Substitutions in a minibinder against a Bacteroidota periplasmic heavy metal sensor

An arginine that hydrogen-bonded to the binder's main chain, where a helix gave way to a loop, marked this largely helical site on a periplasmic heavy metal sensor from Bacteroidota. All structures were predicted, and every binding outcome was computed from them rather than measured.

Target sequence: MKIKLFYWVIIGCIGLLSCEKKDGGQFEKDVQLMANLECEARQLKEERFNAANDIRLMEDSLAKHHLPLSPAQSQRIDSVKTAYTLRTGQLAEKITKTMDSLFAVSYKTIEQRQAFDAATEKKLQEVCK

Starting minibinder, 63 residues: SADMVQIKRLAKVYITLLKGPLPDPGADERQRLIEQSERIENGEVSEEEALAVVEAALAFLKQ

Predicted structure:
């Protein structure tokens, strides 16, 4: 049942796609997707540095006043660190799965993958300072 | 090879995510993974070694 329905939808979509320049539009869309994800990785790294610096500043302030971290402050710091560790792993997995899918389905040959890699690097430099 | 194009791209991404502060106990393993991923980008490792490195890097990032 599911295979027959999916097969029917695919056949219909193929007919429509024959009327447009399919590789150009989808290629640029996929390049944009991957470049945006890689930019998210750079932004997440920067966020982690900012969060670490904020934690350091709080700890330095407490030390200057001869104060320990309160249990609430310690829990808040641990929560921030745990959240960033989770976000980093989730983003790494999302990028990996997205690239796996694109290279398994759309960009299978060395030439196609090299073209995609070069376009992604160029787009990344353009959209991510 | 076609697989090596993907592995090199993943290595670049994993270097980005490995660098900088993480609340983890694995500073030596993190540095090792960064260095090995840089060797992948420079073409200094076999495909089998490169695959092992990117698998280890992803596992480290997800812990």
């Amino acid at each position: 049942m599911k295979i027959k329905l999916f097969y029917w939808v695919i056949i219909g979509c193929i007919g429509l796609l024959s009327c447009e320049k399919k590789d150009g539009g989808q290629f640029e869309k996929d390049v944009q997707l991957m470049a945006n994800l890689e930019c998210e990785a750079r932004q997440l790294k920067e966020e982690r540095f900012n969060a670490a610096n904020d934690i350091r500043l709080m700890e330095d302030s407490l030390a200057k006043h001869h104060l320990p971290l309160s249990p609430a402050q310690s829990q808040r710091i641990d929560s921030v660190k745990t959240a960033y560790t989770l976000r980093t792993g989730q983003l790494a997995e999302k990028i990996t799965k997205t690239m796996d899918s694109l290279f398994a389905v759309s960009y299978k040959t060395i030439e196609q993958r090299q073209a995609f890699d070069a376009a992604t690097e160029k787009k990344l430099q353009e959209v991510c300072k | 090879s076609a697989d090596m194009v993907q592995i090199k791209r993943l290595a670049k991404v994993y270097i980005t995510l490995l660098k900088g502060p993480l609340p983890d106990p694995g500073a030596d393993e993190r540095q090792r993974l960064i260095e090995q991923s840089e060797r992948i980008e420079n073409g200094e490792v076999s495909e089998e070694e490169a695959l092992a490195v990117v698998e280890a890097a992803l596992a480290f990032l997800k812990q």

The binder's first helix ran from target Arg113, past Met99 and an acidic patch of Glu38, Asp117 and Glu121, to that arginine, Arg48. Its third helix lay against target Gly89, Ala92, Glu93 and Thr96. Each round made a substitution in the best binder so far, called the reference, and was judged against it.

(1) Relative to the starting reference, p.Tyr14Glu was predicted to bind about the same. Binder Tyr14 had hydrogen-bonded to target Thr96, whereas the shorter glutamate made no lasting contact with the target. That bond therefore appeared to contribute little, and the reference stayed as it was.

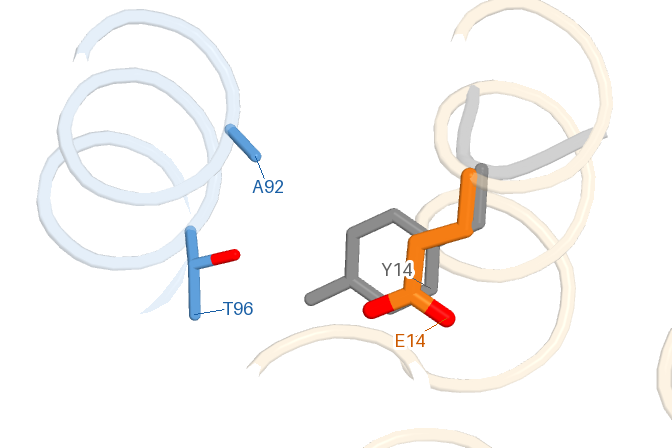
The p.Tyr14Glu site, with the old side chain in gray, the new one in orange, and target Ala92 and Thr96 in blue. Throughout, dashed lines are the polar contacts of just the one model drawn; the discussion ignores those that don't recur across predictions.

(2) The binder with p.Leu17Val was expected to bind less avidly than the reference. Leu17, at the end of the first helix, had rested against target Ala41, Thr88 and Ala92. Valine kept Thr88 and the main-chain bond to target Arg48 but lost the alanines, probably because it was too short to span this shallow nonpolar surface. A new contact between binder Leu58 and target Glu93 did not compensate, and leucine was retained.

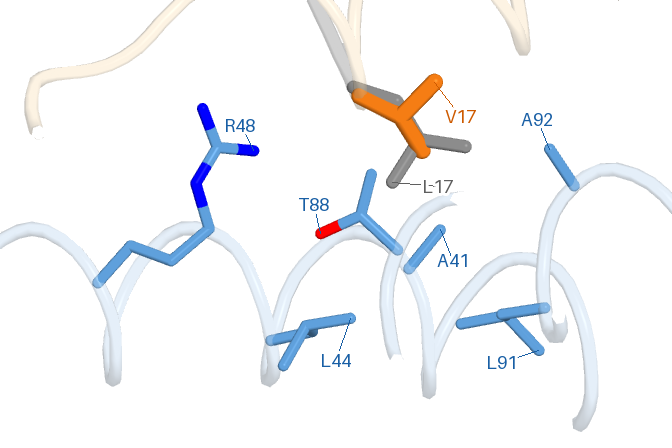
The p.Leu17Val site with target Ala41, Leu44, Arg48, Thr88, Leu91 and Ala92.

(3) Incorporating p.Lys62Met was predicted to boost affinity. In the third helix, Lys62 had lain against target Gly89 and Glu93 and formed a salt bridge with the latter. Methionine gave up the bridge but kept both neighbors. A flexible, uncharged chain may have better suited the exposed backbone at Gly89 and the aliphatic stem of Glu93, since it costs less to remove from water. This variant became the reference.

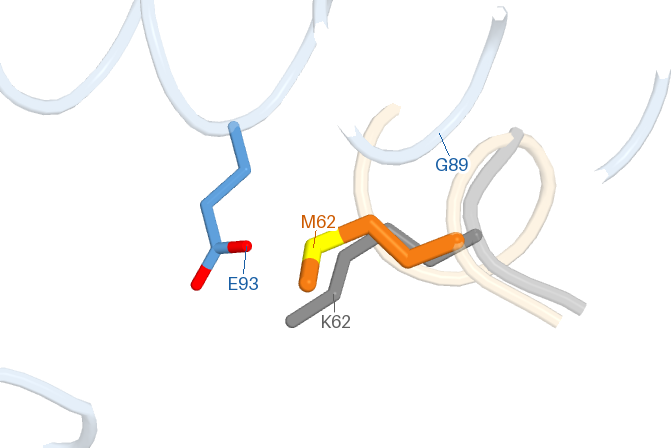
The p.Lys62Met site with target Gly89 and Glu93.

(4) When p.Asp3Pro was modeled, the stability of the complex was essentially unaffected. The salt bridge from binder Asp3 to target Arg113 gave way to a glancing contact, and binder Val5 shifted from target Gln114 to Asp117. Proline is often tolerated in a helix's first turn, and the bridge seemed dispensable. The substitution was not carried forward.

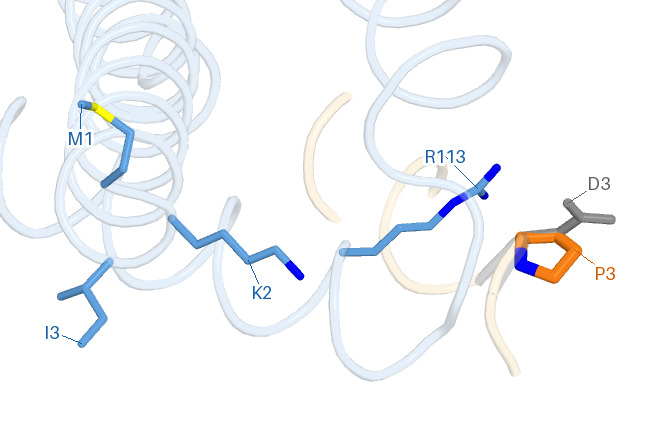
The p.Asp3Pro site with target Met1, Lys2, Ile3 and Arg113.

(5) With p.Gln6Glu, the modeled complex seemed just as tightly bound. Like the glutamine, glutamate lay against target Met99 and Phe103 and hydrogen-bonded to Asp100, in this case to its backbone. It also brought a negative charge close to that aspartate, but the preserved packing may have mattered more. Gln6 was retained.

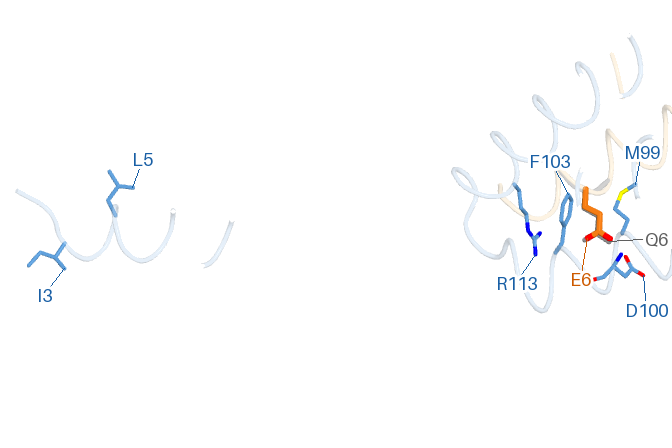
The p.Gln6Glu site with target Met99, Asp100, Phe103 and Arg113.

(6) The computed outcome of p.Arg9Met was no real change in binding. Binder Arg9 had formed salt bridges with target Glu38, Asp117 and Glu121 while touching Met99. Methionine instead settled against target Met99, Phe103, Phe116 and Asp117, and, among other shifts, binder Lys12 paired with Asp117. Nonpolar packing and this new pairing may have offset the lost bridges. The reference kept arginine.

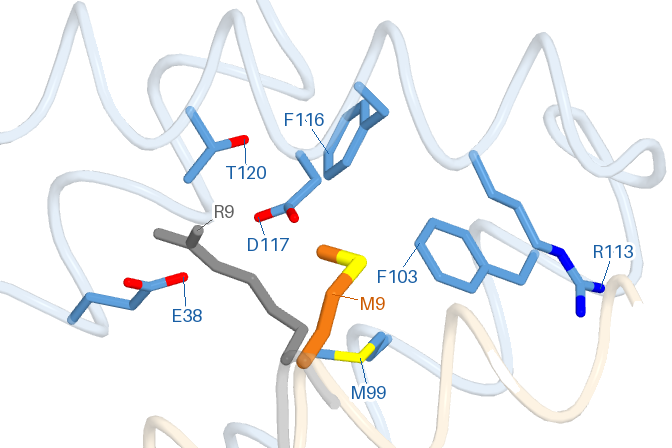
The p.Arg9Met site with target Glu38, Met99, Phe103, Phe116 and Asp117.

(7) Relative to the reference, p.Met62Tyr was predicted to bind far worse. Tyrosine met target Gly89 and Glu93 as methionine had, so the local contacts did not explain the loss. In the loop, binder Pro21 lost its main-chain bond to target Arg48, and binder Leu22 left target Ala52. The bulky, rigid ring may have altered how the whole binder was seated. Met62 stayed.

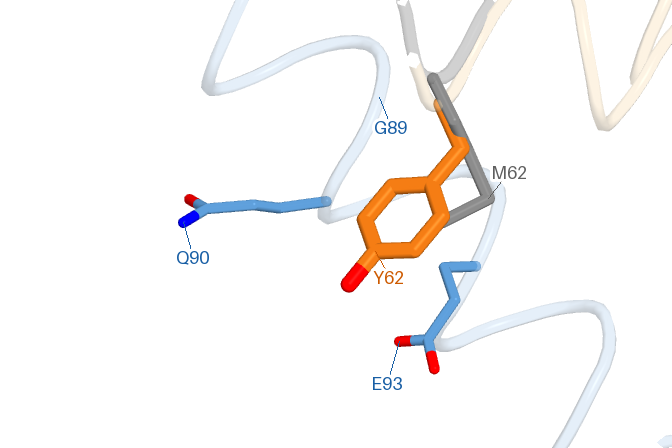
The p.Met62Tyr site with target Gly89, Gln90 and Glu93.

(8) The binder with p.Ser1Trp was expected to bind less avidly than the reference. The terminal serine had only grazed target Ile110, and tryptophan did no more at target Asp100. Binder Ala2, however, lost its packing against target Ile110 and Arg113 and its main-chain bond to Arg113. The large ring probably displaced the binder's amino terminus, at a cost that new contacts from binder Asp3 and Val5 did not repay. Serine was kept.

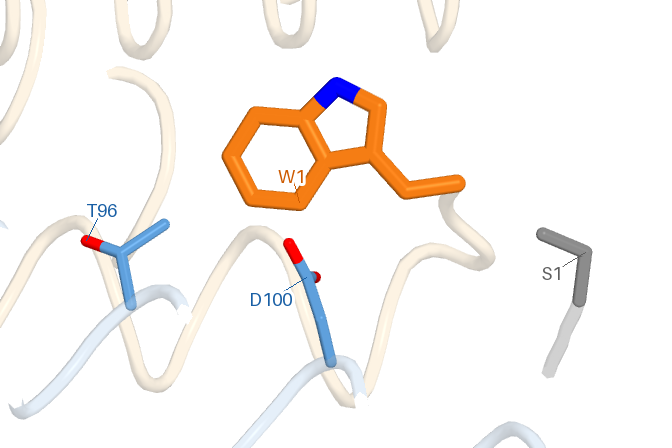
The p.Ser1Trp site with target Thr96 and Asp100, the previous binder superimposed on the new pose.

(9) Incorporating p.Leu51Gly was not predicted to alter affinity. Neither residue at this third-helix position made a persistent contact with the target, which was consistent with the result. Glycine can weaken a helix, however, and unchanged predicted binding did not establish that the fold was equally stable. The reference was unchanged.

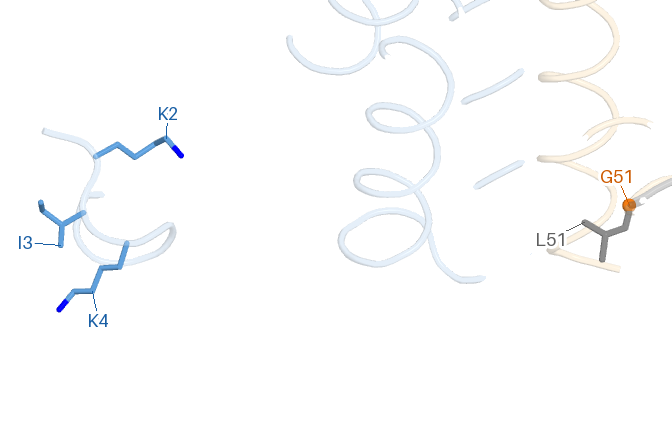
The p.Leu51Gly site with target Lys2, Ile3 and Lys4.

(10) When p.Leu10Gln was modeled, the complex was about as stable as before. Binder Leu10 had touched target Thr96 and Met99. Glutamine kept only Met99, and binder Gln6 lost its own contact with that methionine. The position apparently accepted a polar chain of similar size, although leucine remained in the reference.

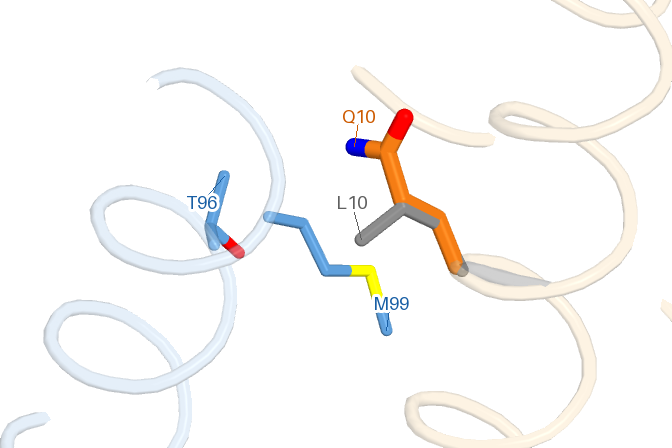
The p.Leu10Gln site with target Thr96 and Met99.

(11) With p.Arg9Pro, the modeled complex seemed far more loosely bound. Proline touched target Met99 and Asp117 but made no salt bridges. Methionine had also lacked them without penalty, so the likelier cause was distortion of the first helix, in whose middle proline cannot donate a backbone hydrogen bond. In keeping with this, binder Ala2 and Asp3 lost contacts with target Arg113, and binder Leu22 left target Ala52. The variant was set aside.

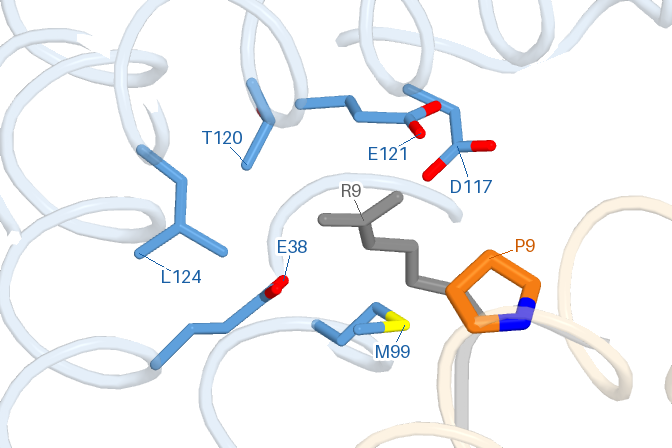
The p.Arg9Pro site with target Glu38, Met99, Asp117 and Glu121.

(12) The computed outcome of p.Val13Ile was no appreciable change in binding. Both branched side chains lay against target Glu38 and Ile95, and the added carbon found no new partner. Packing of binder Arg9 on target Glu121 and of binder Leu22 on target Ala52 lapsed without evident cost. Valine was retained.

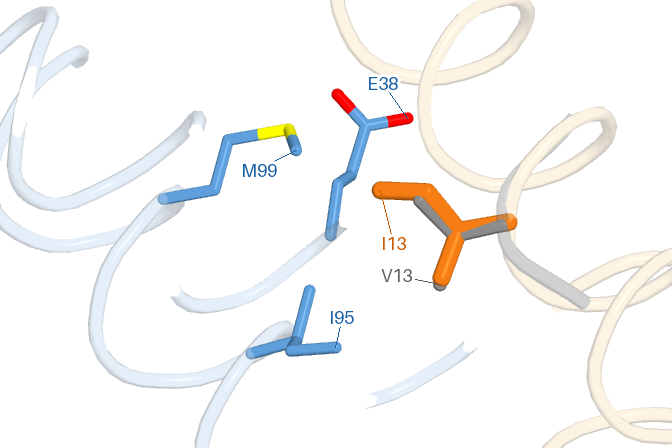
The p.Val13Ile site with target Glu38, Ile95 and Met99.

(13) Relative to the reference, p.Lys19Glu was predicted to bind about equally well. This loop residue had engaged target Arg48 through its main chain. Glutamate preserved that bond and added packing and a salt bridge with target Lys45. The charge pair brought no clear benefit, perhaps because water competed for it, and the substitution was not adopted.

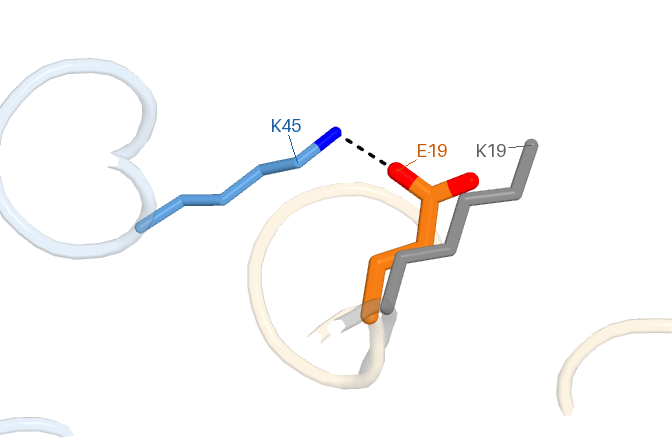
The p.Lys19Glu site with target Lys45.

(14) The binder with p.Lys19Leu was expected to bind as avidly as the reference. Leucine merely brushed target Lys45 and Phe49 and lost the main-chain bond to Arg48, while binder Leu10, Thr16 and Leu58 shed some packing. Binder Gly20 took up a main-chain bond to Arg48, suggesting that the loop could satisfy this arginine in more than one way. Lysine stayed.

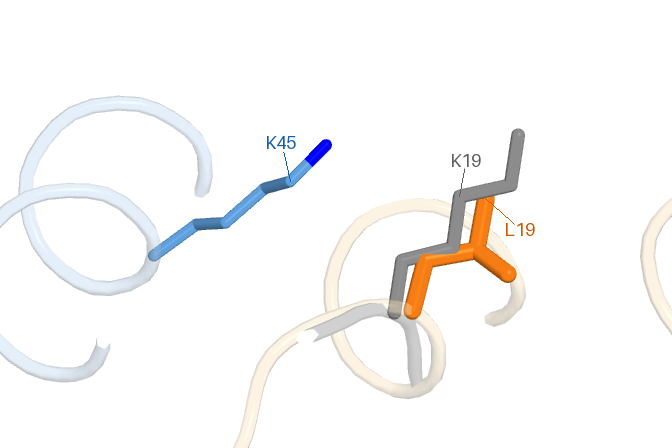
The p.Lys19Leu site with target Lys45.

(15) Incorporating p.Lys19Gln left the predicted affinity about the same. Glutamine kept the main-chain bond to target Arg48 and both touched and hydrogen-bonded to target Lys45, while binder Pro21 lost its bond to Arg48. Basic, acidic, nonpolar and neutral polar residues had now fared alike, implying that this side chain mattered little. The reference stood.

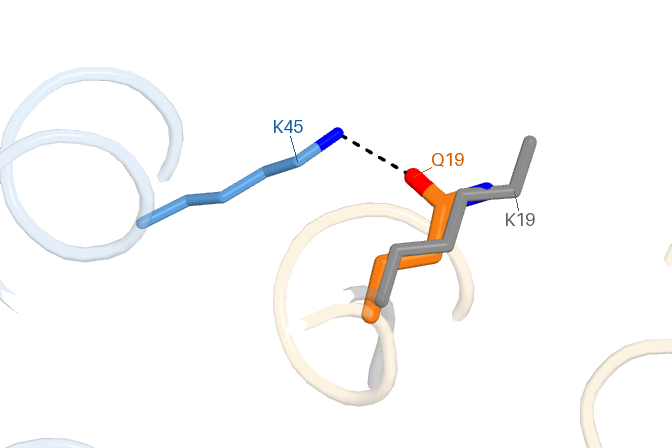
The p.Lys19Gln site with target Lys45.

(16) When p.Gly20Asn was modeled, the complex was stabilized. Binder Gly20 had scarcely reached target Arg48, whereas asparagine lay against it. Binder Thr16 gained a main-chain bond to Arg48 as Pro21 lost one. Binder Lys19 also moved against target Lys45 despite their like charges, and binder Leu22 left target Lys81. Asparagine can adopt turn conformations otherwise typical of glycine, so it may have preserved the turn while fitting the loop more closely around the arginine. This variant became the reference.

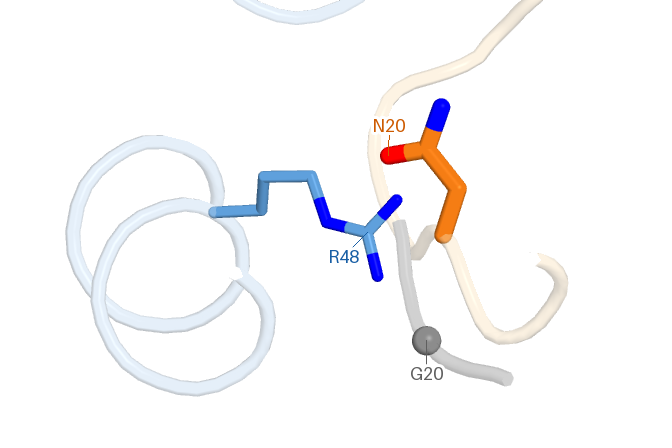
The p.Gly20Asn site with target Arg48.

(17) With p.Arg9Thr, the modeled complex seemed as tightly bound as the new reference. Threonine gave up the salt bridges to the target's acidic patch, but touched Met99 and Asp117 and hydrogen-bonded to the latter. Together with the methionine and proline variants, this suggested that an intact helix mattered more here than charge. Arginine was retained.

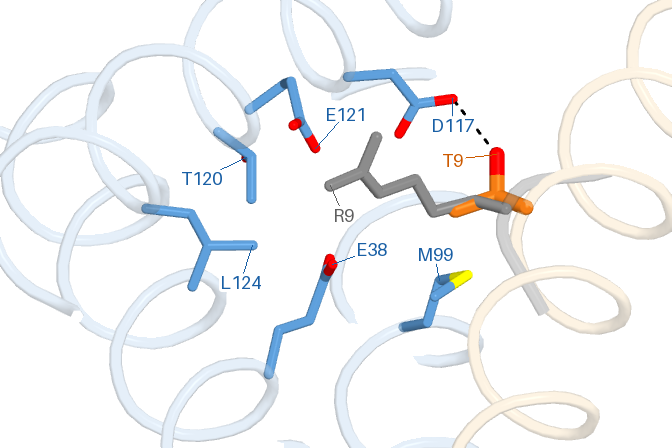
The p.Arg9Thr site with target Glu38, Met99, Asp117 and Glu121.

(18) The computed outcome of p.Thr16Val was no real change in binding. Valine, nearly identical to threonine in shape, kept the packing against target Ala41, Arg42 and Lys45 and the main-chain bond to Arg48. The hydroxyl group thus appeared unnecessary, and the reference was unchanged.

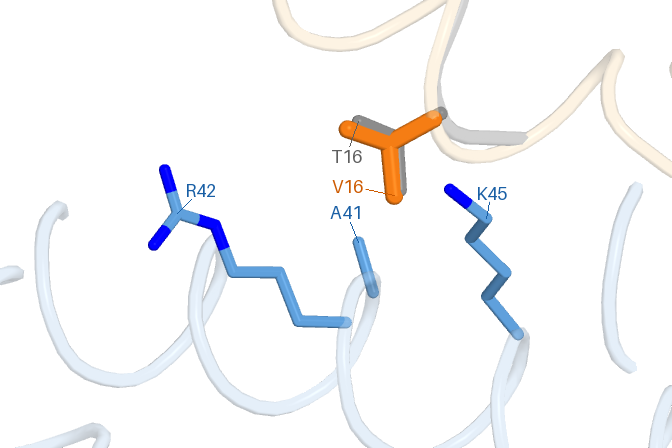
The p.Thr16Val site with target Ala41, Arg42 and Lys45.

The best design overall carried p.Gly20Asn + p.Lys62Met. It was predicted to bind far better than the starting binder, and its interface was modeled with confidence.

Final sequence: SADMVQIKRLAKVYITLLKNPLPDPGADERQRLIEQSERIENGEVSEEEALAVVEAALAFLMQ

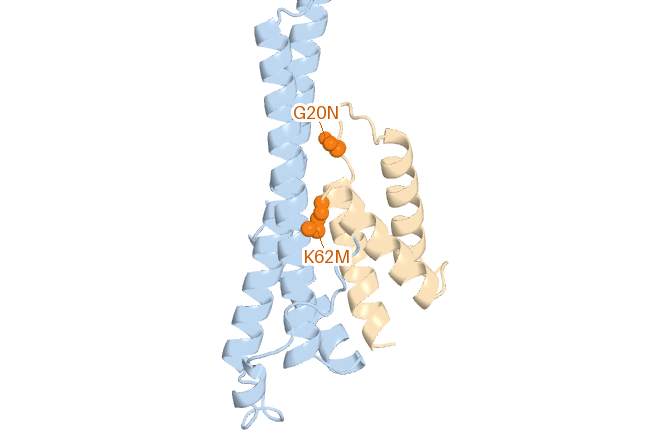
The whole final complex, with the target in pale blue, the binder in pale orange, and binder Asn20 and Met62 as orange spheres.

Taken together, the predictions favored a binder that offered main-chain hydrogen bonds to target Arg48 and covered the neighboring small residues with well-sized nonpolar side chains. At binder position 17 they preferred leucine, which reached target Ala41, Thr88 and Ala92, to the shorter valine. At position 20 they preferred asparagine against target Arg48 to glycine. At position 62 they favored a flexible, uncharged methionine over target Gly89 and Glu93, with lysine weaker and tyrosine much weaker than methionine.

The predictions were permissive elsewhere. Binder position 9 accepted arginine, methionine or threonine beside target Met99 and Asp117, position 19 accepted every residue tried, and positions 3, 6, 10, 13, 14 and 16 each tolerated the substitution tested. Adding or removing a salt bridge was a poor guide to predicted affinity. The changes they disfavored were proline in the middle of the first helix, a bulky ring at position 62 or at the amino terminus, and a shortened side chain at position 17.